# Substitutions at the interface between a nanobody and a BolA family regulator

The target was a BolA family transcriptional regulator from a Legionellales bacterium, possibly a single domain of it: MIDPRITALKDKLNSAFKPSFLDIIDDSHLHVGHAGAEDNKLHITIRIKAKALDNLKRIQQHKMIYSSMSKEIESHFHAISITIL

The starting binder was a 125-residue nanobody: DVQLVESGGGLVQPGGSLRLSCAASGRTISDDAVGWFRQAPGKAREFVVAILFEVRKGDAVSLEGRFTISRDNAKNTVYLQINSLRPEDTAVYYCASGGILDLSLLRRQGSYDYWGQGTLVTVSS

The predicted pose of the binder on its target:
Amino acid sequence: MIDPRITALKDKLNSAFKPSFLDIIDDSHLHVGHAGAEDNKLHITIRIKAKALDNLKRIQQHKMIYSSMSKEIESHFHAISITIL
Amino acid sequence: DVQLVESGGGLVQPGGSLRLSCAASGRTISDDAVGWFRQAPGKAREFVVAILFEVRKGDAVSLEGRFTISRDNAKNTVYLQINSLRPEDTAVYYCASGGILDLSLLRRQGSYDYWGQGTLVTVSS
């Protein structure tokens, strides 16, 4: 069963970027067993290809992605790695 | 030559508020991650809160809603609003910046390339 937070994030990225490729990998199992304030937050890798991200510097690509989902990131995600294809 | 200069520290009563500023020169920090750290007398420097683009990340203590980070890119400056000050908030507060793109690295001192000299906050009782 896919975590609803990942499904919601995928829907938001699809709407914002209309990507030709989008995959979100849940890496949270690599961090299971640590107690703390962020115990309920996910660690993910986003793999994305979208025309809106073409011909931008890596920093600007990350900025666009983070800006499109900043509230979701603050609420649900501990770590995000982004691979732009 | 890159400089980060903190200001706004001082002596305050418990329950009071302060707004710290971190002004950058020699480098535009609008796309940098900017973090606030603090060091109380006799203790290790600790992470307080950071901002990466529009995303804020803090420790559980700072998430009590007392510490709010913001930035003004037009002034190349980042702010830390501290409310409901307590004696245990007494520390030197440091601003740091770097080209960090991974949220998990924001709490690590070694991730940041540039550091200010700090501003002292003293909360008396």

The site comprised a helical face of the target, from Arg58 to Glu74, a loop carrying Phe77 and His78, and a strand from Ala79 to Ser81. Nanobody residues are numbered sequentially along the chain, without an antibody numbering scheme. Initially, Asp31 of CDR1 formed a salt bridge with target Lys63, CDR2 residues 52 to 56 lay along the helical face, and Leu101 and Leu103 of CDR3 met it around target Tyr66.

All structures and binding outcomes here are predictions, with no measured affinities behind them. Each variant was made from, and compared with, the best design up to that point, termed the parent sequence.

## 1. Position 102

The CDR3 substitution p.Asp102Gln ranked about level with the parent sequence and was not kept. Aspartate had only grazed the target, whereas the longer, neutral glutamine rested on target Ser81 and hydrogen-bonded to His62 and the Ile82 backbone. Binder Lys57 also came near the like-charged target Lys41, which may have offset these gains.

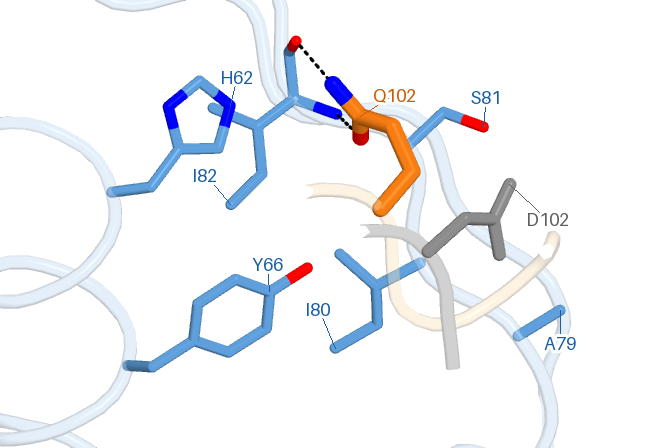
The p.Asp102Gln site with target His62, Tyr66 and Ala79 to Ile82; the old side chain is gray, the new one orange and the target residues blue. Here and below, any dashes link polar atoms that lie close in one sampled model; the text goes by what most predictions agree on, which may be fewer bonds.

## 2. Position 54

With p.Glu54Thr in CDR2, the variant scored far below the parent sequence. Glutamate had lain against target Ser67, and the shorter, uncharged threonine yielded no reliable model of the complex. That modest contact did not readily explain so large a drop.

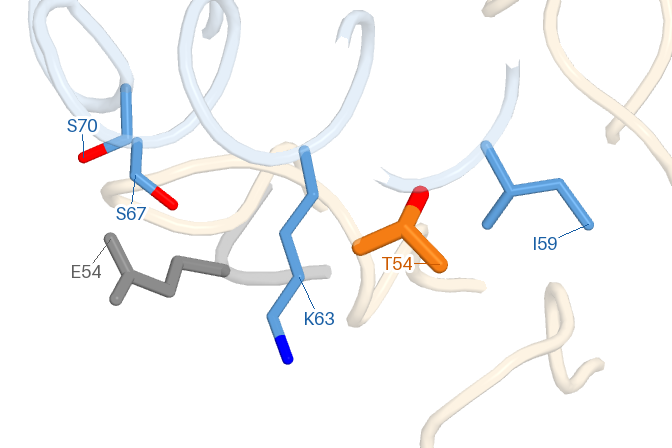
The p.Glu54Thr variant overlaid on the parent pose, with target Ile59, Lys63, Ser67 and Ser70.

## 3. Position 56

The substitution p.Arg56Phe was predicted to impair binding. This CDR2 arginine had held target Glu74 through both a backbone hydrogen bond and a salt bridge. Phenylalanine cannot pair with a carboxylate in that way, a plausible reason why the variant could not be placed with confidence.

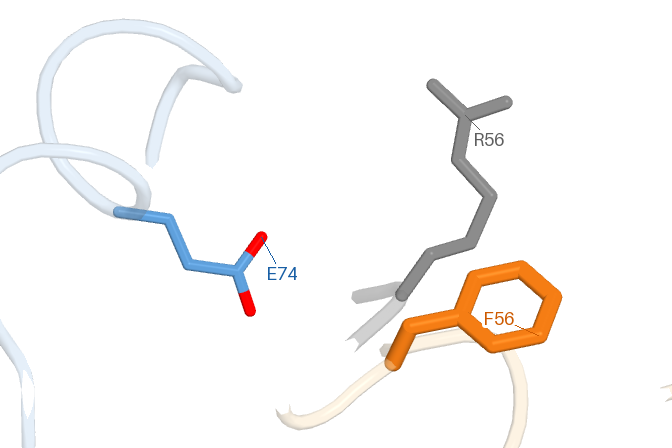
The p.Arg56Phe site with target Glu74.

## 4. Positions 57, 99, 101 and 102

Together, p.Lys57Gln, p.Gly99Val, p.Leu101Tyr and p.Asp102Gln were expected to enhance affinity, and this variant became the parent sequence. Gln57 gave up the lysine's salt bridge to target Glu38 and hydrogen bond to His78, while binder Arg107 engaged His78 instead. Val99 brushed target Ile59. Tyr101 preserved the leucine's contacts with target Arg58, His62 and Tyr66 and extended to Ile59, which binder Asp31 no longer covered. Gln102 again reached target Ser81 and the Ile82 backbone. No single substitution could be credited with the gain.

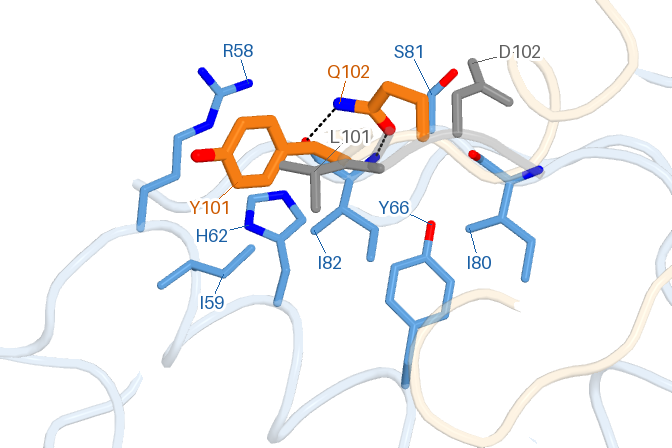
The p.Leu101Tyr and p.Asp102Gln sites with target Arg58, Ile59, His62, Tyr66 and Ile80 to Ile82.

## 5. Positions 52, 56, 101 and 103

A variant carrying p.Leu52Phe, p.Arg56Asp, p.Tyr101Met and p.Leu103Val ranked far worse and gave no dependable pose. In the parent sequence, both leucines had rested on target Tyr66, Leu103 had also lain along Ala79 and Ile80, and Tyr101 had covered Arg58, Ile59 and His62. Aspartate at 56 would be expected to repel target Glu74, although the altered packing could have mattered as much.

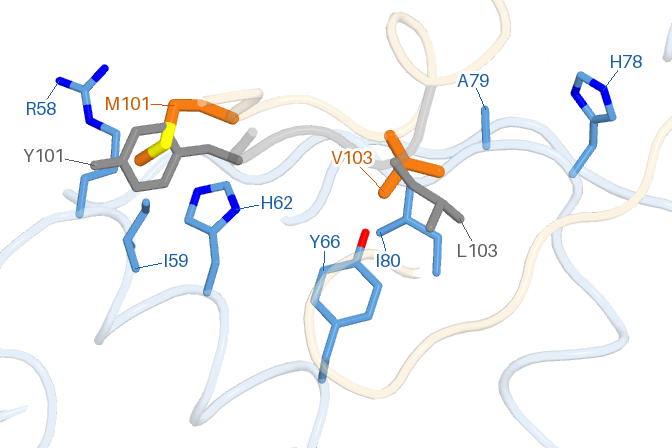
The p.Leu103Val and p.Tyr101Met sites with target Arg58, Ile59, His62, Tyr66 and His78 to Ile80.

## 6. Positions 31, 52, 56 and 107

The combination of p.Asp31Thr, p.Leu52Ala, p.Arg56Tyr and p.Arg107Gln was predicted to impair binding severely. It removed the charges that had paired with target Lys63 and Glu74, trimmed a side chain lying on Tyr66, and replaced the arginine bonded to His78. The complex was too uncertain to interpret, and the loss could not be apportioned.

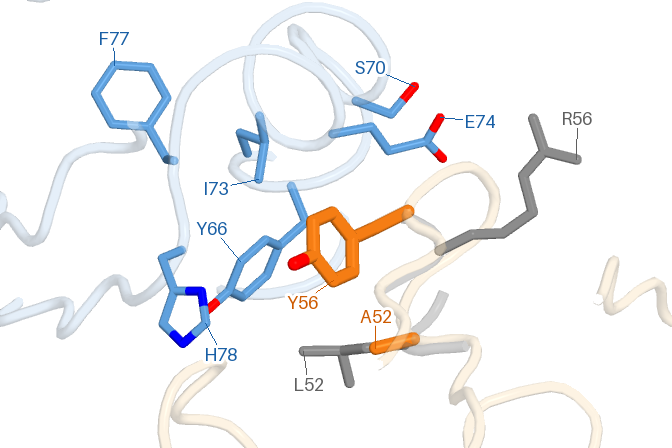
The p.Arg56Tyr and p.Leu52Ala sites overlaid on the parent pose, with target Tyr66, Ser70, Ile73, Glu74, Phe77 and His78.

## 7. Position 101

Introducing p.Tyr101Trp was expected to reduce affinity sharply. Like tyrosine, tryptophan lay on target Arg58, Ile59 and His62 and bonded through its backbone to Tyr66. Elsewhere, binder Asp31 regained target Ile59 and binder Ser104 bonded to Ser81, while Leu103 lost Ala79. The bulkier indole may have fitted poorly, but the contacts did not account for the size of the drop.

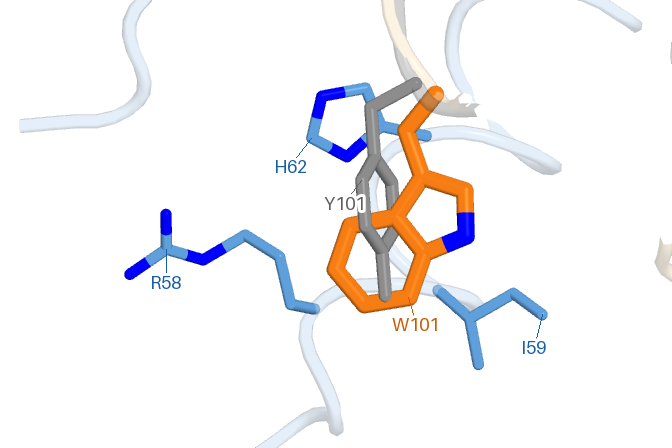
The p.Tyr101Trp site with target Arg58, Ile59 and His62.

## 8. Positions 52, 56, 104 and 107

The substitutions p.Leu52Asp, p.Arg56Gly, p.Ser104Trp and p.Arg107Lys together scored far below the parent sequence, without a credible bound arrangement. They put a charge where leucine had met target Tyr66, deleted the side chain paired with Glu74, added bulk beside Ala79, and removed the guanidinium group near His78. Any of these could have contributed.

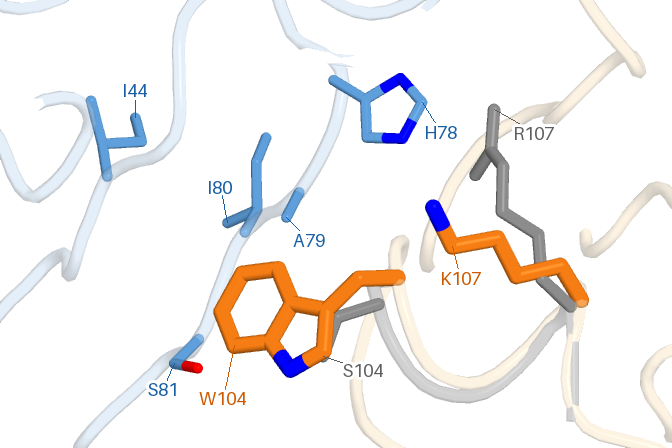
The p.Ser104Trp and p.Arg107Lys sites overlaid on the parent pose, with target Ile44 and His78 to Ser81.

## 9. Position 107

On its own, p.Arg107Ser ranked worse than the parent sequence. The CDR3 arginine had lain against target His78 and hydrogen-bonded to both its side chain and its backbone. Serine, apparently too short, made no lasting contact, and binder Leu103 lost target Ala79. A new bond from binder Gln57 to the His78 backbone seemed insufficient compensation.

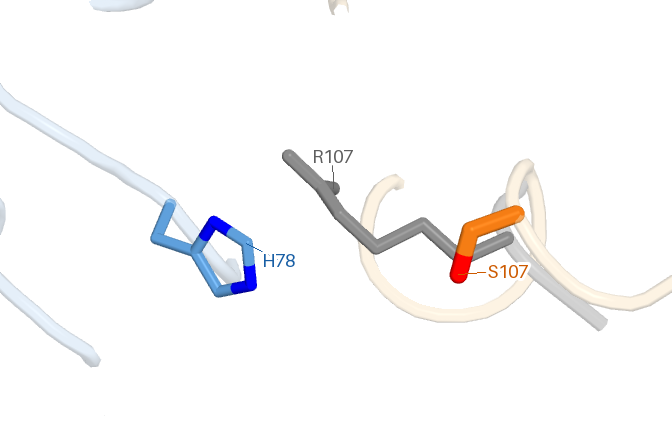
The p.Arg107Ser site with target His78.

## 10. Position 104

The substitution p.Ser104Asp was predicted to improve binding and was carried forward in the new parent sequence. Aspartate rested on target Ala79, as serine had, and formed no salt bridge with the target. Elsewhere, binder Asp31 hydrogen-bonded to target Gln60 and binder Leu103 reached Ile73. The small acidic residue may therefore have acted indirectly, by adjusting how CDR3 sat.

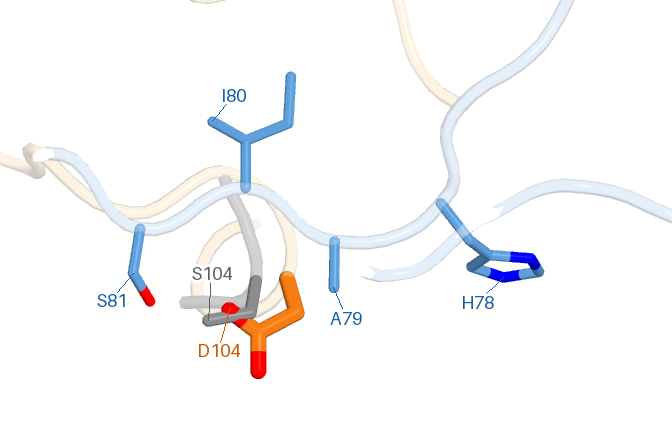
The p.Ser104Asp site with target His78 to Ser81.

## 11. Position 56

The variant with p.Arg56Tyr alone ranked far worse. The backbone hydrogen bond to target Glu74 survived, and binder Asp31 gained contact with target Ile59, but the salt bridge was gone. Taken with the phenylalanine result, this suggested that the positive charge mattered and that an aromatic ring could not stand in for it.

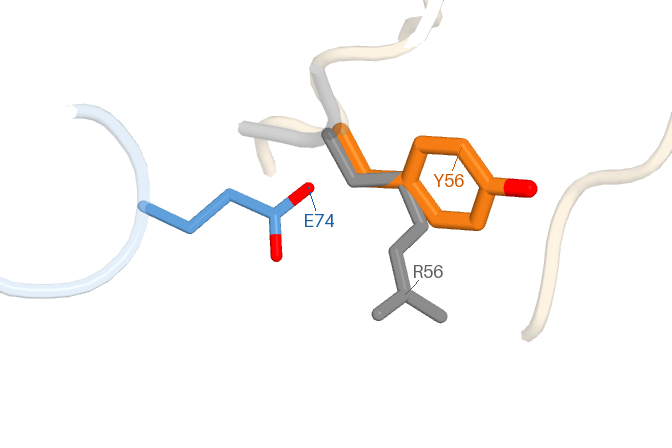
The p.Arg56Tyr site with target Glu74.

## 12. Position 101

In the background containing Asp104, p.Tyr101Trp again scored far below the parent sequence. Position 101 kept the same target partners, while binder Asp31 traded its hydrogen bond to target Gln60 for contact with Ile59. The repeated result was consistent with a size limit here, although the contacts did not demonstrate one.

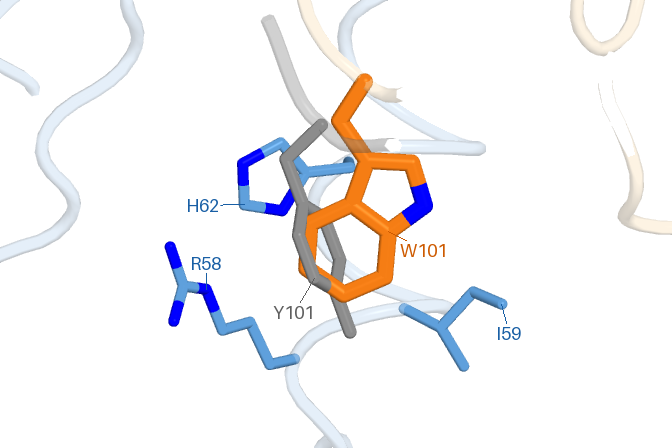
The p.Tyr101Trp site with target Arg58, Ile59 and His62.

## 13. Position 104

A large reduction in affinity was expected for p.Asp104Tyr. Tyrosine still lay on target Ala79, and binder Gln102 bonded to the Ile82 backbone, but binder Asp31 lost its bond to Gln60. These shifts explained little. Since both serine and aspartate had been accommodated, the position probably favored a small polar side chain.

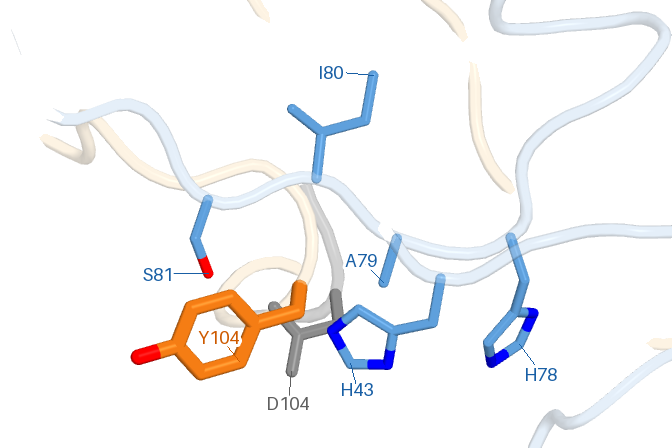
The p.Asp104Tyr site with target His43 and His78 to Ser81.

## 14. Positions 99, 101, 102 and 104

Combining p.Val99Glu, p.Tyr101Leu, p.Gln102Asp and p.Asp104Ser gave a variant that ranked far worse. Glu99 brought a charge against the hydrophobic target Ile59, and Leu101 kept the tyrosine's partners. Asp102 and Ser104 only skimmed the target strand. Binder Leu103, though unchanged, lost its backbone bonds to target Tyr66 and Ile80 and its contact with Ala79. CDR3 appeared to have loosened from the strand, but no one substitution could be blamed.

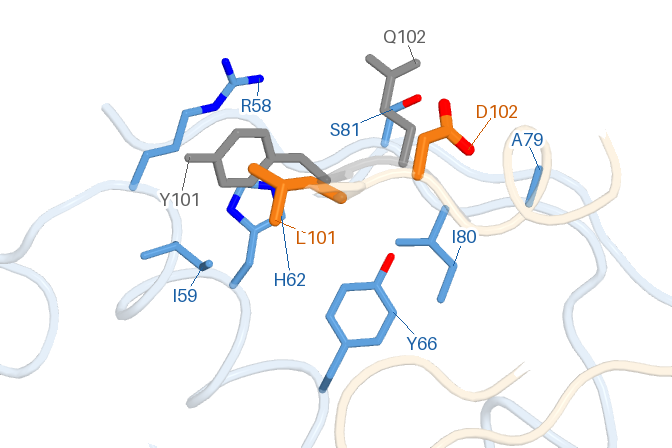
The p.Tyr101Leu and p.Gln102Asp sites with target Arg58, Ile59, His62, Tyr66 and Ala79 to Ser81.

## 15. Position 103

The substitution p.Leu103Arg was predicted to impair binding greatly. Leucine had sat among target Tyr66, Ile73, His78, Ala79 and Ile80, with its backbone bonded to Tyr66 and to the Ile80 backbone. No trustworthy pose emerged with arginine, probably because a long, charged side chain was ill suited to this largely hydrophobic junction of helix and strand.

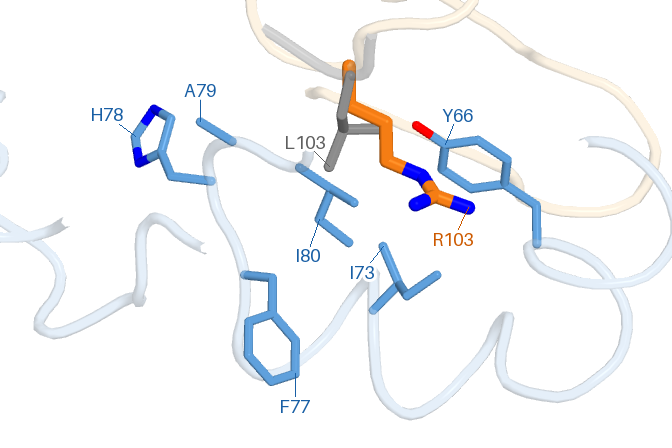
The p.Leu103Arg variant overlaid on the parent pose, with target Tyr66, Ile73 and Phe77 to Ile80.

## 16. Position 101

By itself, p.Tyr101Leu left predicted binding essentially unchanged, and tyrosine was retained. Leucine kept target Arg58, His62 and the backbone bond to Tyr66. It missed Ile59, which binder Asp31 and Val99 covered instead. An aromatic ring was thus apparently dispensable, and this substitution alone was unlikely to explain variant 14.

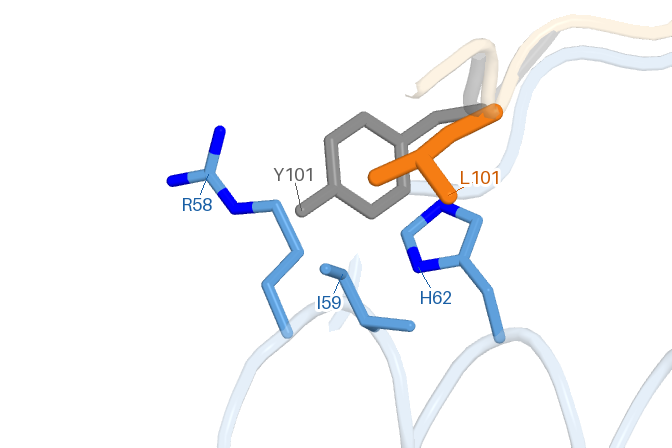
The p.Tyr101Leu site with target Arg58, Ile59 and His62.

## 17. Position 54

Applied to the current parent sequence, p.Glu54Thr ranked better and was adopted. Glutamate had by then made only marginal contact with target Ser67, Ser70 and Glu74, whereas threonine hydrogen-bonded to Ser70. Removing a negative charge near Glu74 may also have helped. The same substitution had scored far below the starting design, so its value evidently depended on the rest of the nanobody.

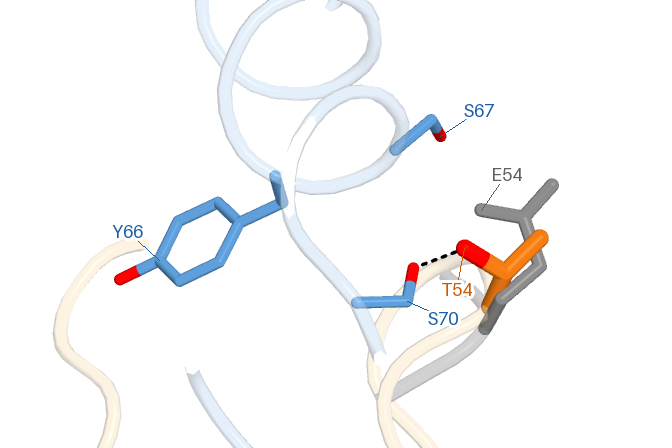
The p.Glu54Thr site with target Tyr66, Ser67 and Ser70.

## 18. Position 52

For p.Leu52Tyr in CDR2, affinity was expected to fall, and the parent sequence was kept. The new ring lay on target Tyr66, as leucine had, but binder residues 101 and 103 both lost their backbone bonds to Tyr66, with Tyr101 bonding to target His62 instead. The larger side chain may have disturbed the fit of CDR3 around Tyr66.

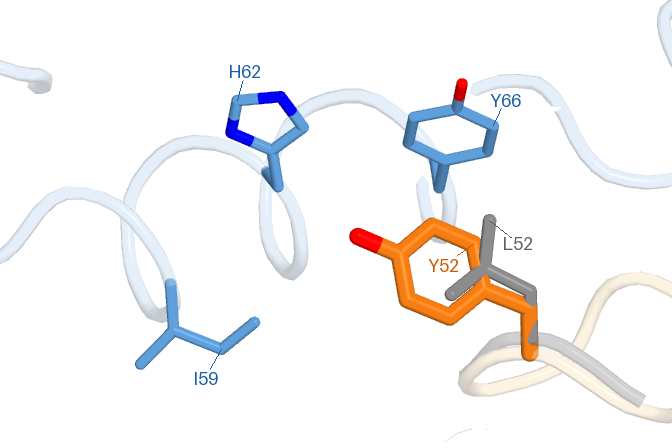
The p.Leu52Tyr site with target Ile59, His62 and Tyr66.

## The resulting design and the preferences of the target

The best design overall was variant 17: DVQLVESGGGLVQPGGSLRLSCAASGRTISDDAVGWFRQAPGKAREFVVAILFTVRQGDAVSLEGRFTISRDNAKNTVYLQINSLRPEDTAVYYCASGVIYQLDLLRRQGSYDYWGQGTLVTVSS

It carried p.Glu54Thr, p.Lys57Gln, p.Gly99Val, p.Leu101Tyr, p.Asp102Gln and p.Ser104Asp, ranked far better than the starting nanobody, and had a confidently modelled interface.

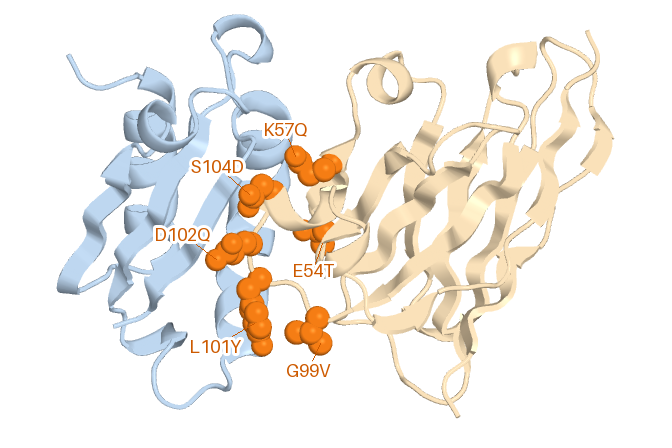
The final complex, with the target in pale blue, the nanobody in pale orange and the side chains that differ from the start as orange spheres.

The predictions favored a hydrophobic cluster around target Tyr66, formed by binder Leu52, Phe53, Val55 and Leu103, although Phe53 and Val55 were never varied. Leu103 also tied CDR3 to the target strand through a backbone bond with Ile80. Position 101 accepted tyrosine or leucine against target Arg58 and His62.

Around this core, the models preferred arginine at 56 to pair with target Glu74, arginine at 107 against His78, and a small polar residue, best aspartate, at 104 beside Ala79. Threonine at 54 suited target Ser70, but only in the later background. Binder Asp31 complemented target Lys63 and Gln60, though it was never substituted alone.

The predictions argued against replacing Arg56 with an aromatic residue, shortening Arg107 to serine, or placing arginine at 103. They also disfavored tryptophan at 101 and tyrosine at 52 or 104, where extra bulk ranked worse even though each residue still touched the same target partners.